Side-chain swaps in a minibinder against a putative adenylate kinase

A phenylalanine set among glutamates and isoleucines marks the site on the target, a putative adenylate kinase from Methanobacteriales. The binder has 68 residues, with two helices joined by a loop. All structures and binding outcomes here are computed, and none is measured.

Target sequence: MILLITGTPGTGKSTVAAVLKNKIEAFLVGVNELVEDKHLYTGIDENRGYKIVDLDAMCLELNRVVETSKEGDVLIVEGHLSHYFEDGDLVVVLRAKPSVLRERLKTKGWADSKIQENIEAEAIDICTFESYEIHGDNVNEIDTSDLKPEEVADLIIDVITGKKRFPVGNVDFLEDISL

Starting binder: MTEREKLIAFFERLRDEYLALKQRYLAFLRENGEKDDKEVNAVRAMYLDAMFIISFAEGQIEQLRREQ

Predicted complex (target, then binder):
Amino acid sequence: MILLITGTPGTGKSTVAAVLKNKIEAFLVGVNELVEDKHLYTGIDENRGYKIVDLDAMCLELNRVVETSKEGDVLIVEGHLSHYFEDGDLVVVLRAKPSVLRERLKTKGWADSKIQENIEAEAIDICTFESYEIHGDNVNEIDTSDLKPEEVADLIIDVITGKKRFPVGNVDFLEDISL
Amino acid sequence: MTEREKLIAFFERLRDEYLALKQRYLAFLRENGEKDDKEVNAVRAMYLDAMFIISFAEGQIEQLRREQ
Repeated sequence: MILLITGTPGTGKSTVAAVLKNKIEAFLVGVNELVEDKHLYTGIDENRGYKIVDLDAMCLELNRVVETSKEGDVLIVEGHLSHYFEDGDLVVVLRAKPSVLRERLKTKGWADSKIQENIEAEAIDICTFESYEIHGDNVNEIDTSDLKPEEVADLIIDVITGKKRFPVGNVDFLEDISL
Repeated sequence: MTEREKLIAFFERLRDEYLALKQRYLAFLRENGEKDDKEVNAVRAMYLDAMFIISFAEGQIEQLRREQ
């Protein structure tokens, strides 16, 4: 089984994925680490100095990882671009209130303008919309704002086992931002 | 006006125009709610485009003001 964990930066993807990996003895692929280790980018933004991810190369490399997995294995693919991998069986989009994201990204030392961009992207449902376009009803939205990583991981296990479903459309943060 | 001042004024106008558009897009999204509709999803994309255009314009203004 292939589980994709995506969401806006600051929603806790890496922490939740690490907890989940240990709870169910899954294999974990971090997309950011994969992109860096395999040089899966088309260039560098000269103004900002960050890498422009080569999505086609990323997905080809993820396919190679899947080909090495065995029947019965759980593979977790974690990253804010993970939902672009079309061969995922389940997708979890981690959501967080804009106020929660602001505080988390400030703590990480992000510039105010970058924080605002990510808050706005979260409020207009970009990760959820992009995930739904590719994966349809396989997408589950989980609001993590008031949950610990262990609690989020337990909800994801309930999705994996079919005990719970969190359909798209039950998280609305549009009123939580001002322009 | 110097050429540098003209460029700053251009990017300030671009920023302000797209700020106004972004506000209209947000109002549209709030009014129409979460709909599985091509028009609503197109407005989400236009909101995102406006956000990046504003960021680009602000970066250009900042760089031009530093280059004295």

Each mutant is compared with the parent sequence, the best design up to that point.

1. What do R30K and F52H do together? The mutant is far inferior by the score. In the parent, Arg30 on the first helix hydrogen-bonds to the backbone of target Leu174 and Ile177 and forms a salt bridge with target Glu175, while binder Phe52 has no consistent partner. The mutant cannot be placed reliably. Losing the arginine is the likelier cause, though the swaps are not separated.

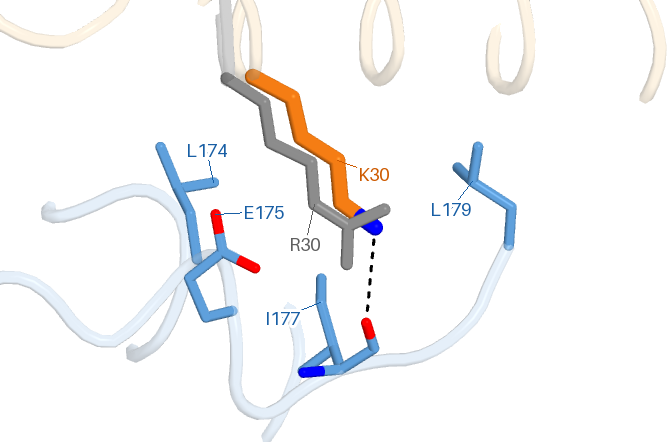
R30K, with the old side chain gray, the new one orange, and target Leu174, Glu175, Ile177 and Leu179 blue. Only one of the repeated predictions is pictured each time, with dashes for its possible hydrogen bonds; the text follows the consensus of the predictions, so the two can differ.

2. How does K22G fare with N41H? By the score, it is far inferior. Binder Lys22 normally pairs with target Glu120 and touches target Leu179, and Asn41 on the binder's second helix rests against target Phe129. No dependable complex emerges. Glycine removes a charge and may loosen the helix, but the histidine could also contribute.

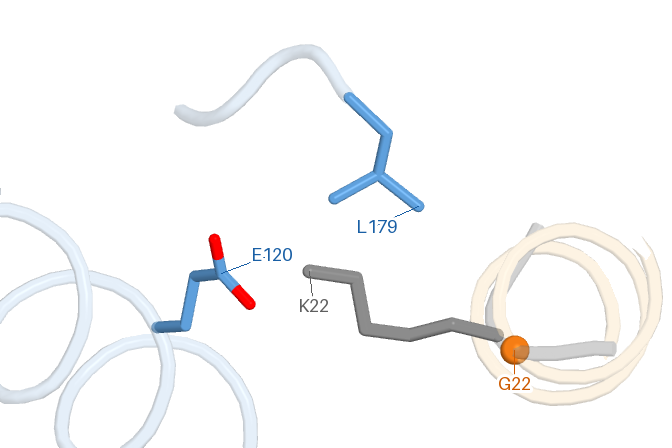
K22G, overlaid on the parent's pose, with target Glu120 and Leu179.

3. What about R44Y alone? This swap is far inferior by the score. Binder Arg44 hydrogen-bonds to the backbone of target Ile124, pairs with target Asp125 and lies against target Phe129. With tyrosine the binder's placement is uncertain, suggesting that a neutral ring cannot replace arginine's charge and reach.

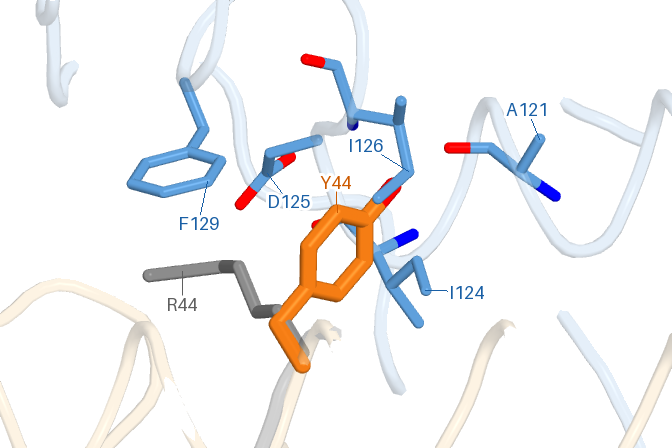
R44Y, overlaid on the parent's pose, with target Ile124, Asp125 and Phe129.

4. Where does L29V rank? It is superior by the score and becomes the parent sequence. Valine touches target Ile124 as leucine does, but the binder shifts. Its Leu26 moves from target Ile177 to Glu120 and Ile124, and its Gln23 leaves target Leu179 to hydrogen-bond with Glu120. The gain may come from this new seating.

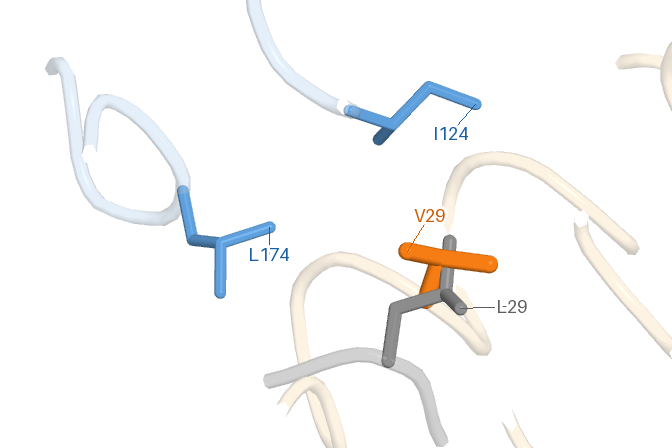
L29V with target Ile124 and Leu174.

5. What follows from R30K plus G33K? The pair is inferior by the score. Lys30 keeps the arginine's contact with target Leu179 but loses its hydrogen bonds to the backbone of target Leu174 and Asp176. In the binder's loop, Lys33 leans on target Leu174 and gains a salt bridge with Asp172, apparently too little to compensate.

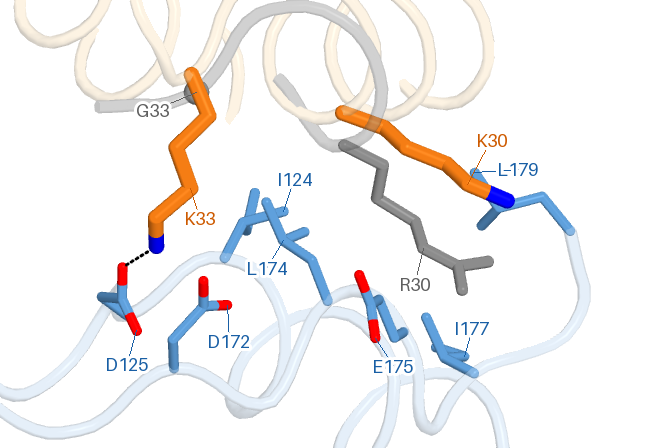
R30K and G33K with target Asp172, Leu174, Glu175 and Leu179.

6. How do K22N and E62N compare with the parent? They are far inferior by the score. Binder Lys22 only grazes target Glu117 and Glu120 in this parent, and binder Glu62 sits near the like charge of target Asp45. The mutant has no trustworthy placement, which these contacts do not explain.

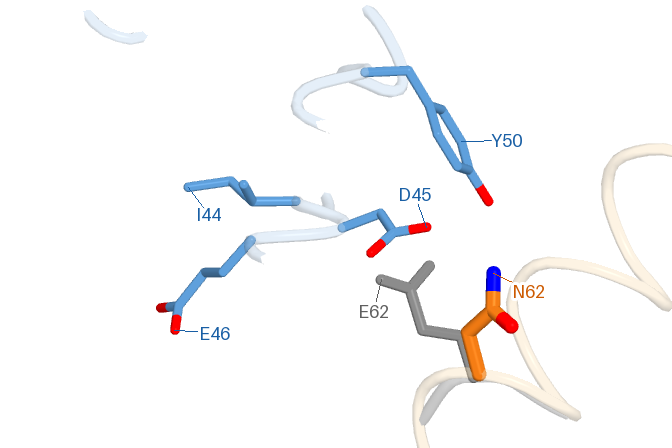
E62N, overlaid on the parent's pose, with target Asp45, Glu46 and Tyr50.

7. What happens with L26A and Y47F? The score rates this mutant far inferior. In the parent, Leu26 covers target Glu120 and Ile124, and binder Tyr47 meets target Ala121, Ile124 and Ile126. Trimming both leaves the complex uncertain, perhaps through lost nonpolar surface, the missing hydroxyl, or both.

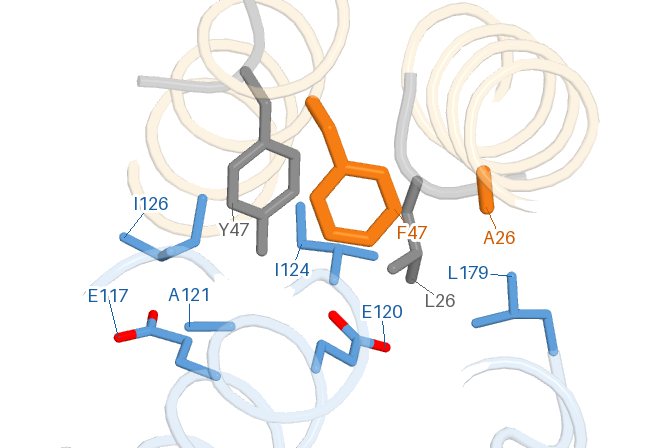
L26A and Y47F with target Glu120, Ala121, Ile124 and Ile126.

8. And G33R by itself? It is far inferior by the score. Binder Gly33 just brushes target Leu174, and the arginine mutant yields no reliable arrangement to inspect. A long side chain may fit poorly with the seating that Val29 produces.

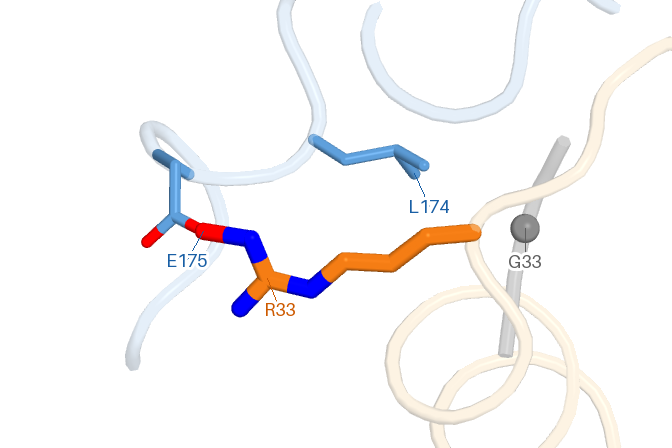
G33R with target Leu174 and Glu175.

9. What comes of V29L together with G33R? This mutant is superior by the score, and both swaps carry forward. Leu29 touches target Ile124 and Leu174, while Arg33 lies against that same Leu174 and forms salt bridges with target Asp172 and Glu175. The binder shifts, returning its Leu26 to target Ile177 and Leu179. Only position 29 differs from the previous mutant, so Arg33 seems to need the leucine to line it up with the acidic loop.

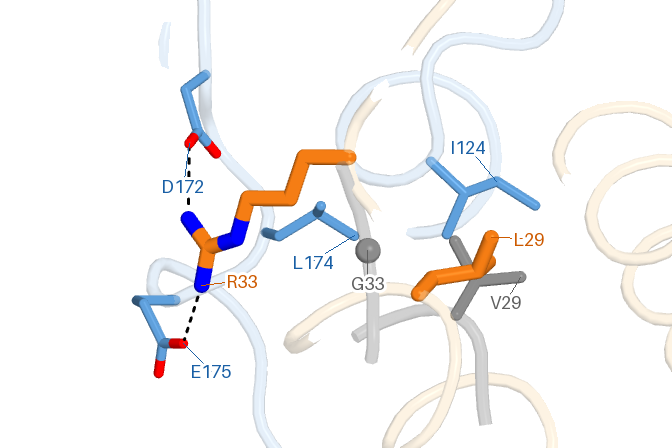
V29L and G33R with target Ile124, Asp172, Leu174 and Glu175.

10. How does L26N do alongside Q60R? The result is far inferior by the score. Binder Leu26 sits against target Ile177 and Leu179, whereas binder Gln60 scarcely reaches target Asn47. The mutant finds no convincing position, plausibly because a polar amide suits that hydrophobic patch poorly, although Q60R may share the blame.

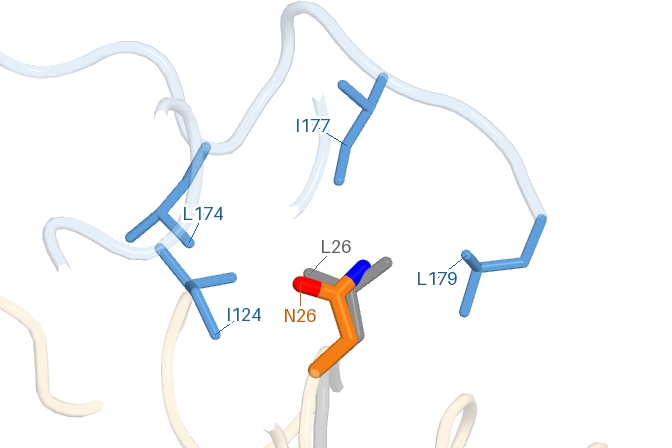
L26N, overlaid on the parent's pose, with target Ile177 and Leu179.

11. What does R30K do on its own? It is inferior by the score. Lysine touches target Leu174 but gives up the hydrogen bonds to the Leu174 and Ile177 backbone and the salt bridge with target Glu175. The charge is unchanged, so arginine's broad group of hydrogen-bond donors is probably what matters.

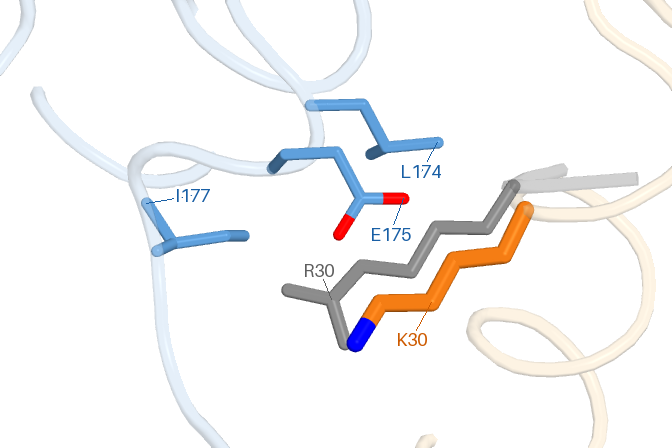
R30K with target Leu174, Glu175 and Ile177.

12. Where do L29N and K35E leave the design? It is far inferior by the score. The parent's Leu29 spans target Ile124 and Leu174, and its Lys35 pairs with target Asp125 and Glu141. The mutant's placement is unreliable. Either a polar group between hydrophobic residues or an acid facing acids could be responsible.

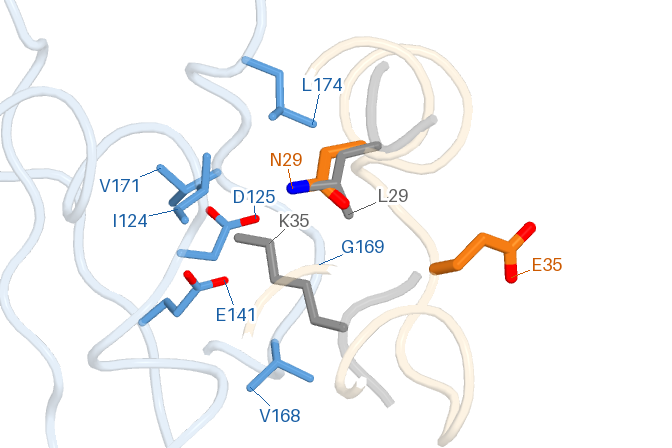
L29N and K35E, overlaid on the parent's pose, with target Ile124, Asp125, Glu141 and Leu174.

13. What is the effect of Q23I with M51R? By the score, the mutant is inferior. Ile23 still meets target Leu179, and Arg51 lies against target Glu117 and Glu120 as methionine does, forming no salt bridge. With the partners unchanged, the contacts offer no clear reason.

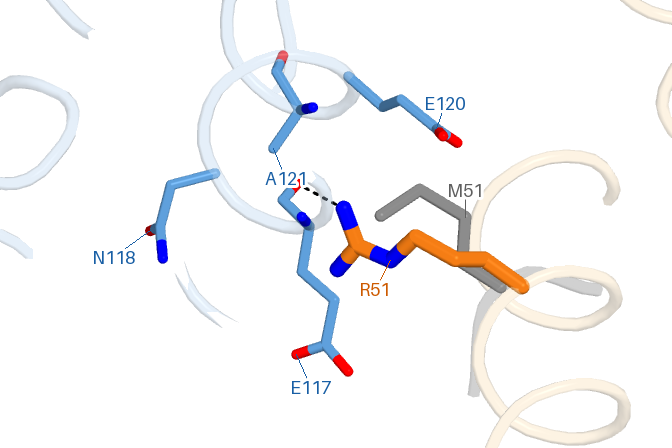
M51R with target Glu117, Asn118, Glu120 and Ala121.

14. How does L29F turn out? The swap is far inferior by the score. Phenylalanine keeps target Ile124 but loses Leu174, and the binder moves, taking its Leu26 off target Ile177 and Leu179. The ring may be too bulky for the parent's seating. A similar shift accompanies the gain with L29V, however, so movement alone is not the explanation.

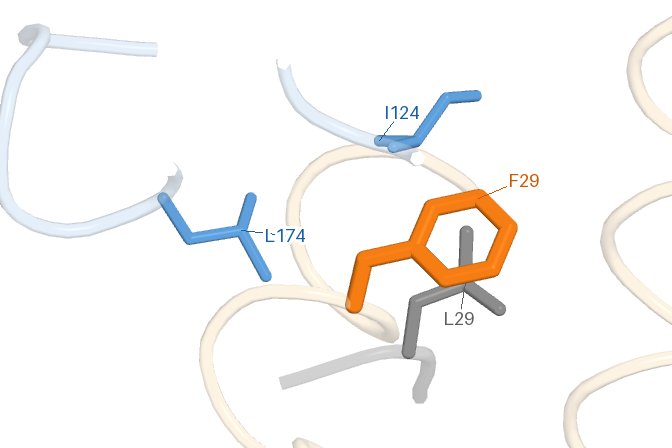
L29F with target Ile124 and Leu174.

15. What do D36F and L48K bring? The mutant is superior by the score and becomes the parent sequence. Where Asp36 touches only target Tyr132, Phe36 also reaches target Asp125, Thr128, Phe129, Val168 and Gly169. Binder Lys48 keeps leucine's contact with target Ile126 and adds a salt bridge to Glu130. Either gain could offset binder Lys35 losing its pairing with target Asp125.

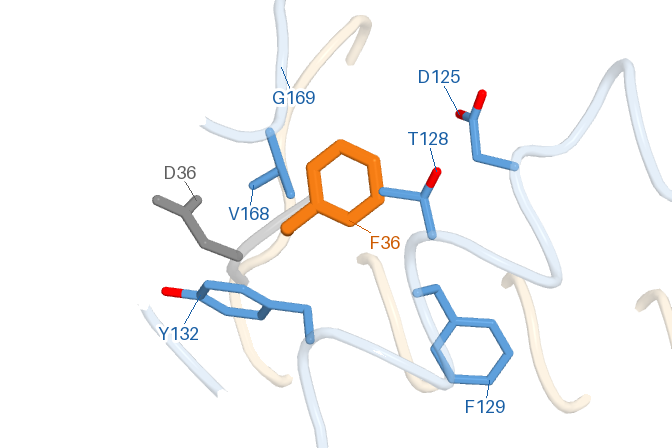
D36F with target Asp125, Thr128, Phe129, Tyr132, Val168 and Gly169.

16. What about R30K combined with M51S? The score places it as inferior. Lys30 retains a hydrogen bond to the backbone of target Ile177 but loses the one to Leu174 and the salt bridge with Glu175. Ser51 leaves target Glu117 and only skims Glu120. Both losses may count.

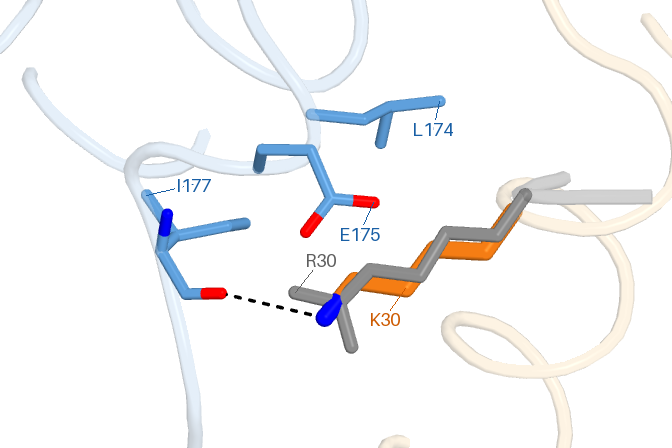
R30K beside target Leu174, Glu175 and Ile177.

17. How does S55D compare? It is about level by the score and is not kept. Binder Ser55 hydrogen-bonds to target Arg48 and Glu117. Aspartate forms a salt bridge with the former but brings a like charge near the latter, and the effects may cancel.

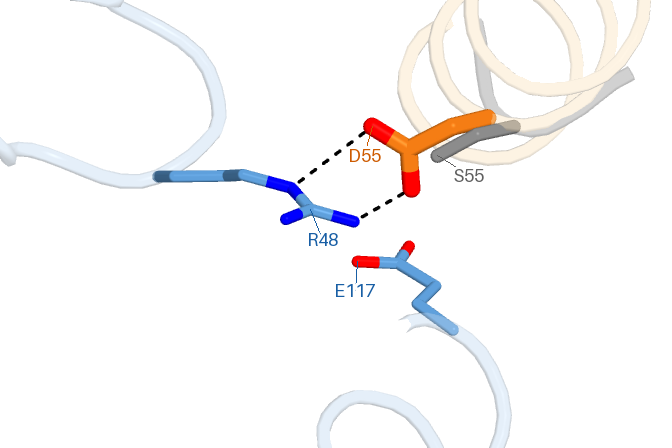
S55D with target Arg48 and Glu117.

The best design overall is mutant 15, which differs from the start by G33R, D36F and L48K. It is far superior to the start by the score, and its interface is predicted with confidence.

Final binder: MTEREKLIAFFERLRDEYLALKQRYLAFLRENREKFDKEVNAVRAMYKDAMFIISFAEGQIEQLRREQ

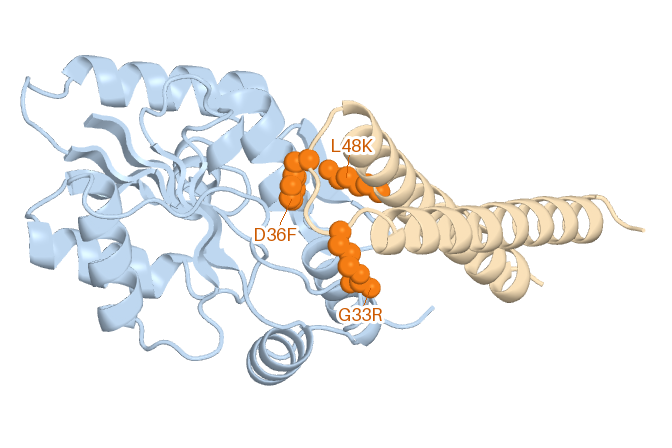
The final complex, with the target pale blue, the binder pale orange and side chains that differ from the start as orange spheres.

Against this target, the predictions favor hydrophobic contacts bordered by positive charges. On the binder's first helix, that means Leu26 against target Ile177 and Leu179, Leu29 against target Ile124 and Leu174, Lys22 beside target Glu120, and Arg30 bonded to the backbone of the target's terminal loop. In the binder's loop they favor Arg33 facing target Asp172 and Glu175, provided position 29 is leucine. Phe36 near target Phe129 and Tyr132 and Lys48 near target Glu130 are favored as a pair. On the second helix, Arg44 engages target Asp125, while Tyr47, Met51 and Ser55 cover the target's surface from Glu117 to Ile124.

For predicted binding, the clearest things to avoid are lysine at binder position 30, tyrosine at 44 and phenylalanine at 29. Small or polar residues at 26, asparagine at 29 and removal of the lysines at 22 or 35 also look unfavorable, though that evidence comes only from paired swaps.